Q: What surface of the target does this binder cover?

A: A largely nonpolar patch with charged edges, formed by helices near the two ends of a DUF7344 domain-containing protein from Natrinema. All structures and binding outcomes here are computed, not measured.

Q: The target sequence is: MVSVGRVLELLAEQRRRYALYCLEDRDDPLSVAELAAAVARMEQTDGEISADRRNRIELSLKHTHLPMVEQTSFVEYDSTASTVRLTDKPPAFEELLTVAETLEEPA

The starting binder, a 72-residue minibinder, is: VVDEEKLELLFRLFAAALYYLLGRENFRVSFRVRGGRAYLRVRFNPENVSPEIREEIDEVPEVFRRQLRRLQ

In silico complex, binder last:
């Protein structure tokens, strides 16, 4: 069982929140490259999204964020296939992710 | 300059977590600023909660403080 403190740590970083919002909307696995592109669109500023920025987001997902989330067992990250999906959503995670998305109103 | 929207999001999310653990009537939470740093302060009766829940509650302000440092 994942503690509320652990859920809060996962949700504190904006890039992790955006990744989780994208995954919550889907039932099928998503490639890390597709996830990085979706996250880049949510982080959008006044400039265009470059391939370099997408690559940096992808690397941070692969090396930092997805390993952290995978430790919780709600995310299945297949590093060989480079795919990721949500599996189970404990009530605390589901409720707090919904609250975060409502408060943040990602574009 | 601190992004006030991100700070408010963190506060509300962390308050929602405390509500999830304690229920509405069992606690009060406040946002405080001291020495340029923001803190959560939680008041509740520890005798009304299990040891496991008390442990989770005790971590919440510490997680909040760590995350605020990352926001600057």
């Amino acid at each position: 069982m994942v503690s509320v403190g652990r859920v809060l740590e996962l949700l504190a970083e904006q890039r992790r929140r955006y990744a989780l919002y994208c995954l919550e909307d889907r039932d099928d696995p998503l490639s890390v490259a597709e996830l990085a592109a979706a996250v880049a669109r949510m982080e959008q500023t006044d400039g265009e999204i470059s391939a370099d920025r997408r690559n940096r987001i992808e690397l941070s997902l692969k090396h930092t964020h997805l390993p952290m989330v995978e430790q919780t067992s709600f995310v299945e990250y297949d590093s060989t296939a480079s795919t990721v999906r949500l599996t189970d959503k404990p009530p605390a995670f589901e409720e707090l992710l919904t609250v975060a998305e409502t408060l943040e109103e990602p574009a | 300059v601190v992004d006030e929207e991100k700070l408010e999001l963190l506060f509300r999310l962390f308050a929602a977590a405390l509500y999830y653990l304690l229920g509405r009537e069992n606690f009060r939470v406040s946002f405080r600023v001291r020495g340029g740093r923001a803190y959560l302060r939680v008041r509740f009766n520890p005798e009304n909660v299990s040891p496991e829940i008390r442990e989770e509650i005790d971590e919440v302000p510490e997680v909040f403080r760590r995350q605020l440092r990352r926001l600057q």

Round one puts tyrosine in place of binder Gln67, which rests against target Ala12 from helix 2. Does that undermine what the starting design does well?

A: Yes, it is predicted to undermine it badly. No reliable bound arrangement emerges, so the ring may be too bulky here. The starting design remains the incumbent, the best so far.

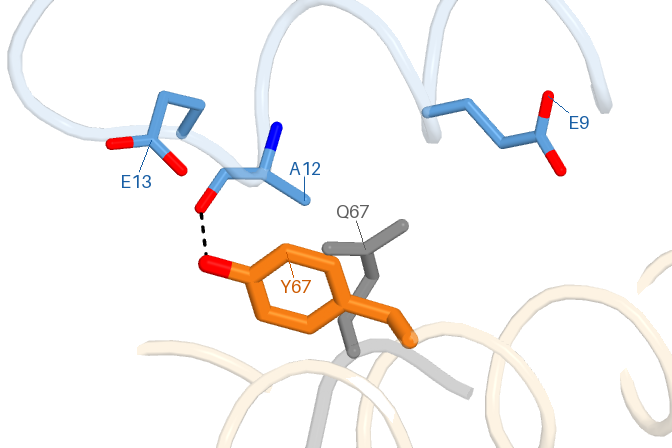
Tyrosine in place of Gln67 near target Glu9, Ala12 and Glu13, with the old side chain gray, the new one orange and target residues blue. Here and below, any dashes link polar atoms that lie close in one sampled model; the text follows the consensus of the predictions, so the two can differ.

Q: Round two puts glutamate in place of Leu10 and aspartate in place of Leu13, both in binder helix 1. Leu10 touches target Ala12, and Leu13 touches target Leu8, Leu11 and Ala100. What is your estimate for binding?

A: Much weaker, by this estimate, with no dependable placement. Burying charges against nonpolar residues is probably costly, though neither edit can be blamed alone.

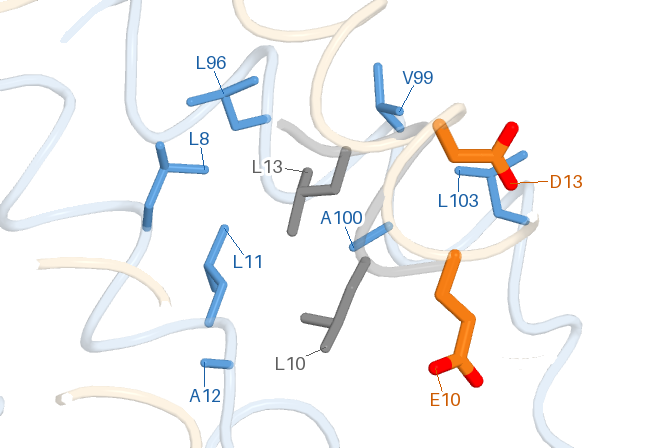
Glutamate in place of Leu10 and aspartate in place of Leu13, overlaid on the earlier pose near target Leu8, Leu11, Ala12 and Ala100.

Q: Does glycine in place of Ala17, which lies against target Leu8 and Leu96 from helix 1, give better affinity than the incumbent has?

A: Yes, far better predicted affinity, making this the new incumbent. Glycine only grazes those leucines, and binder Arg66 loses its salt bridge to target Glu9. Removing the methyl group may let the helix settle more comfortably, but the contacts alone do not explain the gain.

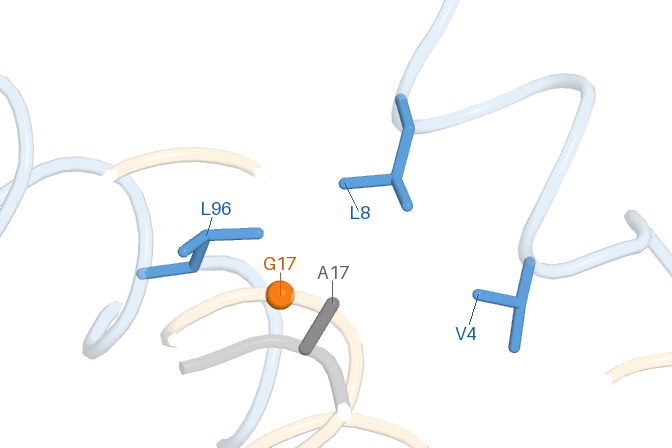
Glycine in place of Ala17, with target Val4, Leu8 and Leu96.

Q: Glu56, in binder helix 2, touches target Ser3 and Val4 and hydrogen-bonds to the latter's backbone. Does arginine in place of Glu56 undermine the incumbent?

A: Yes, severely, in the prediction. Arginine finds no lasting contact. Target Val4 begins a helix, where exposed backbone NH groups likely suit a carboxylate and offer arginine little.

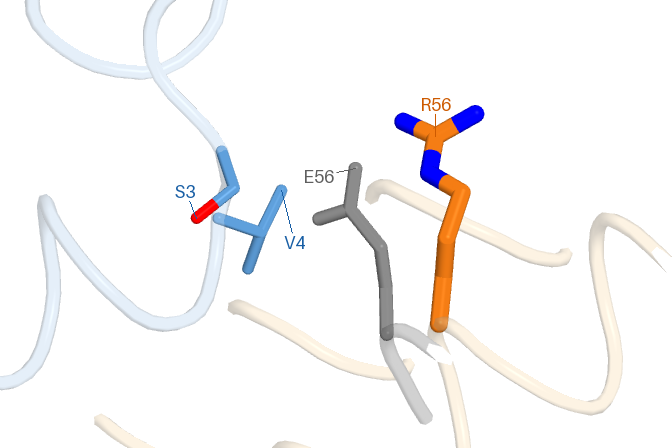
Arginine in place of Glu56, with target Ser3 and Val4.

Q: What is your estimate for histidine in place of Val63, which meets target Glu9 from helix 2?

A: Binding weakens sharply, by this estimate. Histidine touches target Gly5 and hydrogen-bonds to Glu9, and binder Arg66 regains its salt bridge. Those additions do not account for the loss; perhaps the ring crowds a close approach between helices.

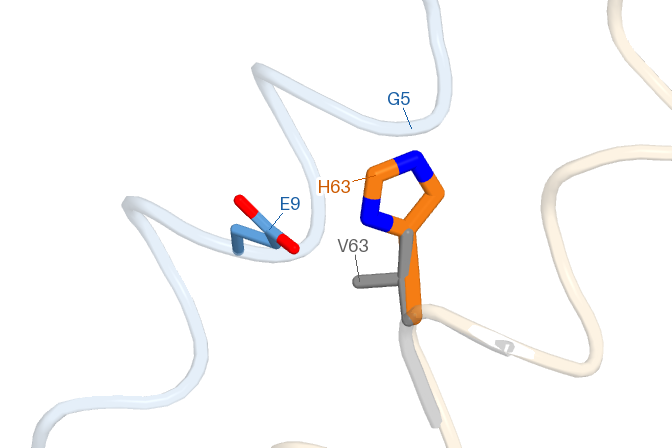
Histidine in place of Val63, with target Gly5 and Glu9.

Q: Round six puts asparagine in place of Glu8 and isoleucine in place of Leu9, in helix 1. Glu8 has no stable target contact, while Leu9 touches target Leu103 and Glu104. Is affinity better?

A: Yes, predicted affinity improves, and both edits join the incumbent. Asn8 also makes no stable contact, and Ile9 keeps only target Glu104. Binder Leu13 gains target Leu8 and binder Ala16 gains target Val99, while some other contacts go. The helix may sit differently, but the credit cannot be divided.

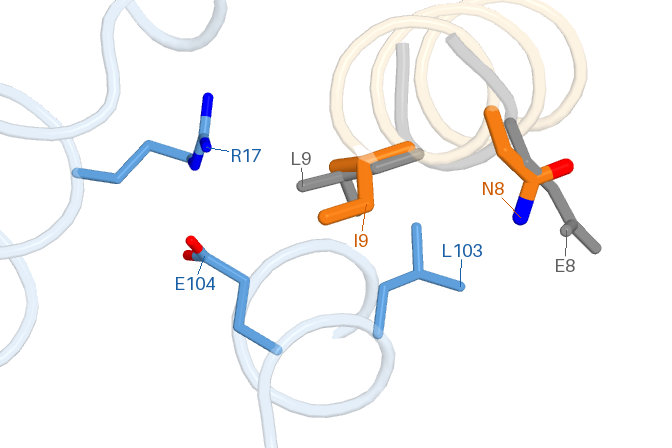
Asparagine in place of Glu8 and isoleucine in place of Leu9, with target Arg17, Leu103 and Glu104.

Q: Gln67 still rests on target Ala12. Does tyrosine in place of Gln67 undermine this newer incumbent?

A: Yes, the predicted loss is large. This time tyrosine lies against target Ala12 and Glu13, hydrogen-bonding to the former's backbone and to the latter. Those bonds do not explain the drop, though accommodating the ring may cost more than they repay.

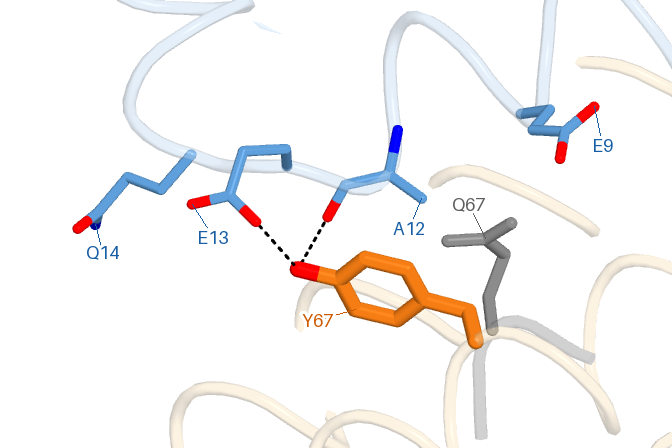
Tyrosine in place of Gln67, with target Glu9, Ala12, Glu13 and Gln14.

Q: How do you estimate isoleucine in place of Leu13, which nestles among target Leu8, Leu11 and Ala100?

A: It weakens binding, by this estimate. Isoleucine keeps target Ala100 and reaches Arg17 but loses both leucines, and binder Tyr20 loses its hydrogen bond to the backbone of target Ala92. Isoleucine branches closer to the backbone, so shape probably matters here as well as hydrophobicity.

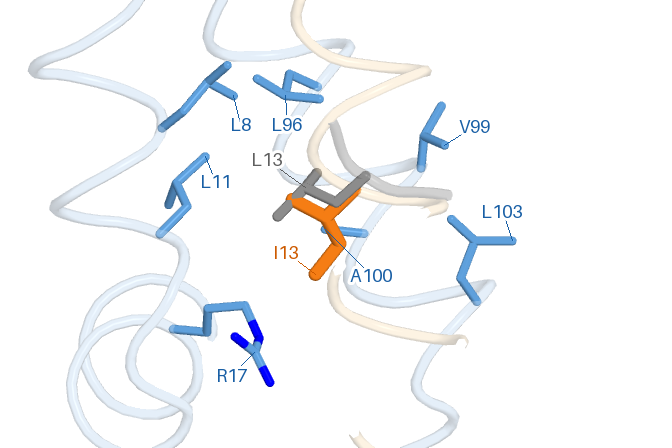
Isoleucine in place of Leu13, with target Leu8, Leu11, Arg17 and Ala100.

Q: Asp58, in binder helix 2, has no persistent target contact. Does glutamate in place of Asp58 improve affinity?

A: No, predicted affinity is far poorer. Glutamate makes no persistent contact either, yet packing shifts along helix 1, with binder Leu13 losing target Leu8. The effect seems indirect, and its cause is unclear.

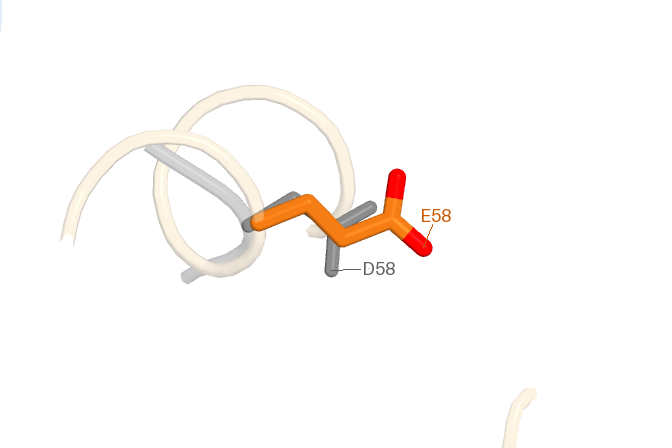
Glutamate in place of Asp58, with no target residue close enough to draw.

Q: Round ten pairs methionine in place of Arg12, which leans on target Leu103 from helix 1, with tyrosine in place of Gln67, the neighbor of target Ala12. Does that undermine the incumbent?

A: Yes, heavily, as modelled, and the binder has no convincing placement. The tyrosine already fares badly alone, so this says little about methionine.

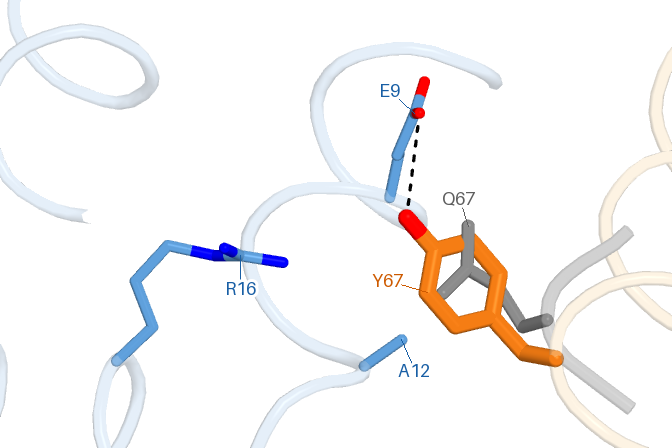
Tyrosine in place of Gln67, with target Glu9, Ala12 and Arg16.

Q: What is your estimate for valine in place of Arg34, a residue in the binder's first strand without regular target contact?

A: Binding is expected to weaken greatly. Valine also stays clear, but binder Leu13 loses target Leu8 and Ala100 amid other rearrangements. The contacts do not reveal how this distant edit causes that.

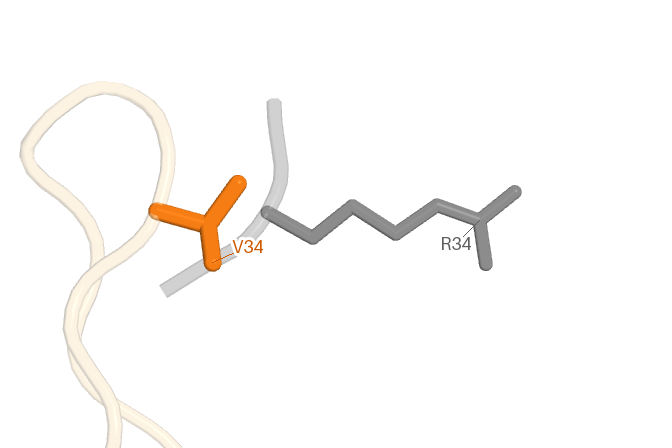
Valine in place of Arg34, with no target residue near enough to show.

Q: Round twelve puts asparagine in place of Ile9 and glutamine in place of Glu59. Ile9 touches target Glu104, while Glu59, in helix 2, hydrogen-bonds to target Ser3 and touches Gly5. Is affinity better?

A: No, computed affinity is much poorer, although binder Arg66 again pairs with target Glu9. Asn9 merely brushes target Leu103, and Gln59 hardly reaches target Ser3. Lost packing, the lost hydrogen bond or both could be responsible.

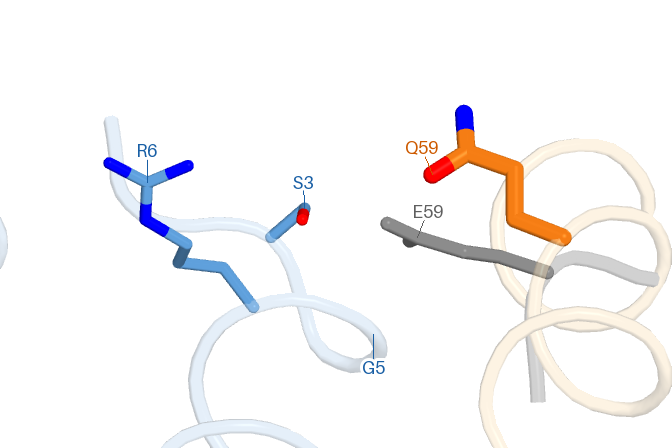
Glutamine in place of Glu59, with target Ser3, Gly5 and Arg6.

Q: Phe14, in binder helix 1, presses on target Leu8. Does glutamate in place of Phe14 undermine the incumbent?

A: Yes, it is predicted to do serious harm, leaving no trustworthy pose. A carboxylate is probably a poor substitute for a broad nonpolar ring against leucine.

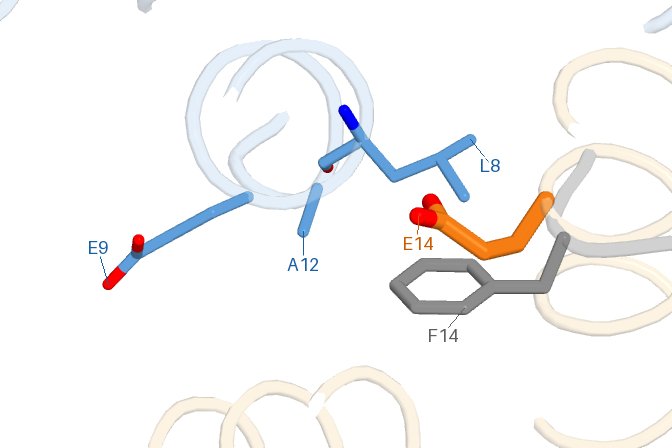
Glutamate in place of Phe14, overlaid on the earlier pose near target Leu8, Glu9 and Ala12.

Q: Round fourteen puts alanine in place of Leu13, which contacts target Leu8, Leu11 and Ala100, and aspartate in place of Glu56, which touches target Ser3 and bonds to the Val4 backbone. Your estimate?

A: Far weaker binding, by this estimate, with the binder's position uncertain. Alanine may leave a cavity and aspartate may fall short of the backbone, but their effects are not separated.

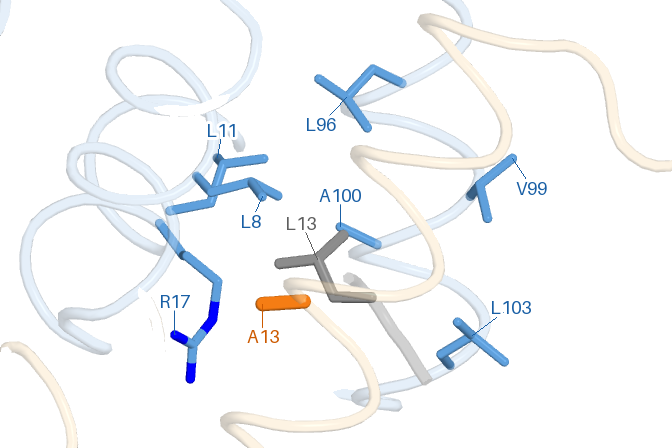
Alanine in place of Leu13, with target Leu8, Leu11 and Ala100.

Q: Does leucine in place of Phe14, the ring against target Leu8, give better affinity?

A: No, predicted affinity is much poorer, and no well-defined complex emerges. Since leucine and glutamate both fare badly, the ring's size or shape likely matters, whether for the interface or the binder's own fold.

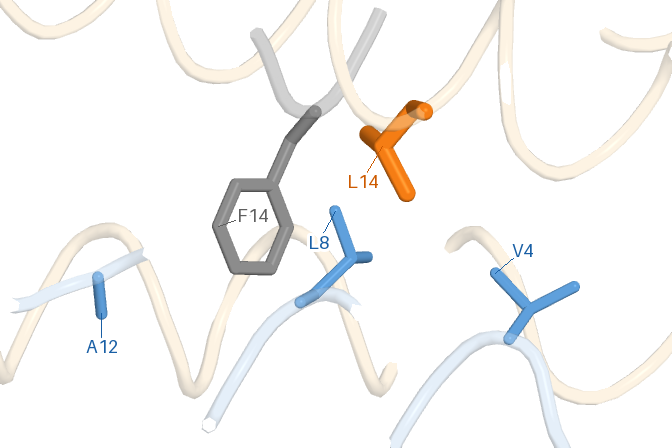
Leucine in place of Phe14, with target Val4, Leu8 and Ala12.

Q: Tyr19, in binder helix 1, makes no sustained target contact. Does arginine in place of Tyr19 undermine the incumbent?

A: No, it builds on it in the prediction and becomes the incumbent. Arginine makes no sustained contact either, so the contacts leave the gain unexplained.

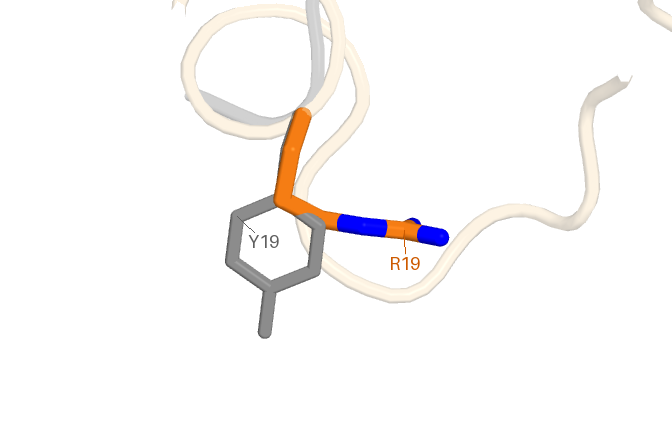
Arginine in place of Tyr19, with no target residue close enough to draw.

Q: Which design is best overall?

A: That one, carrying Asn8, Ile9, Gly17 and Arg19. It has a confidently modelled interface and far better predicted binding than the start.

Its sequence is: VVDEEKLNILFRLFAAGLRYLLGRENFRVSFRVRGGRAYLRVRFNPENVSPEIREEIDEVPEVFRRQLRRLQ

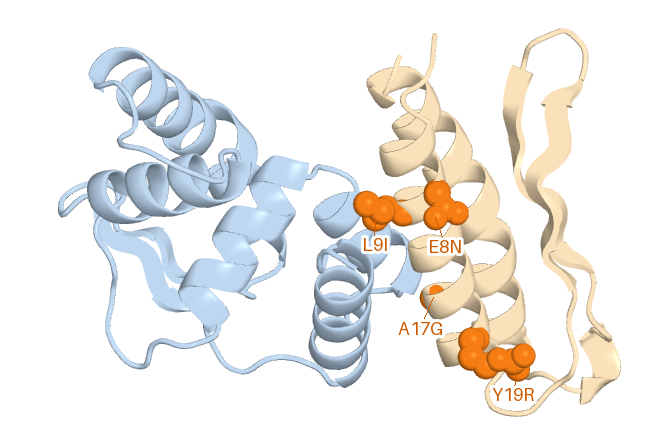
The final complex, with the target pale blue, the binder pale orange and side chains that differ from the start as orange spheres.

Q: What does this target want from a binder?

A: The predictions favor closely fitted nonpolar packing from binder helix 1: leucine at 13 against target Leu8, Leu11 and Ala100, phenylalanine at 14 against target Leu8, and glycine over alanine at 17. Binder Tyr20 also spans target Val4, Pro91, Ala92 and Glu95, though no edit tests it.

In binder helix 2, they favor glutamate at 56 for the target's Val4 backbone, compact valine at 63 and glutamine at 67. Binder Glu59 bonds to target Ser3, but its contribution is not isolated.

They disfavor charges on the nonpolar patch, arginine at 56, histidine at 63 and tyrosine at 67. Extra hydrogen bonds or salt bridges do not guarantee better predicted binding, and positions away from the interface, such as 34 and 58, cannot be assumed free to change.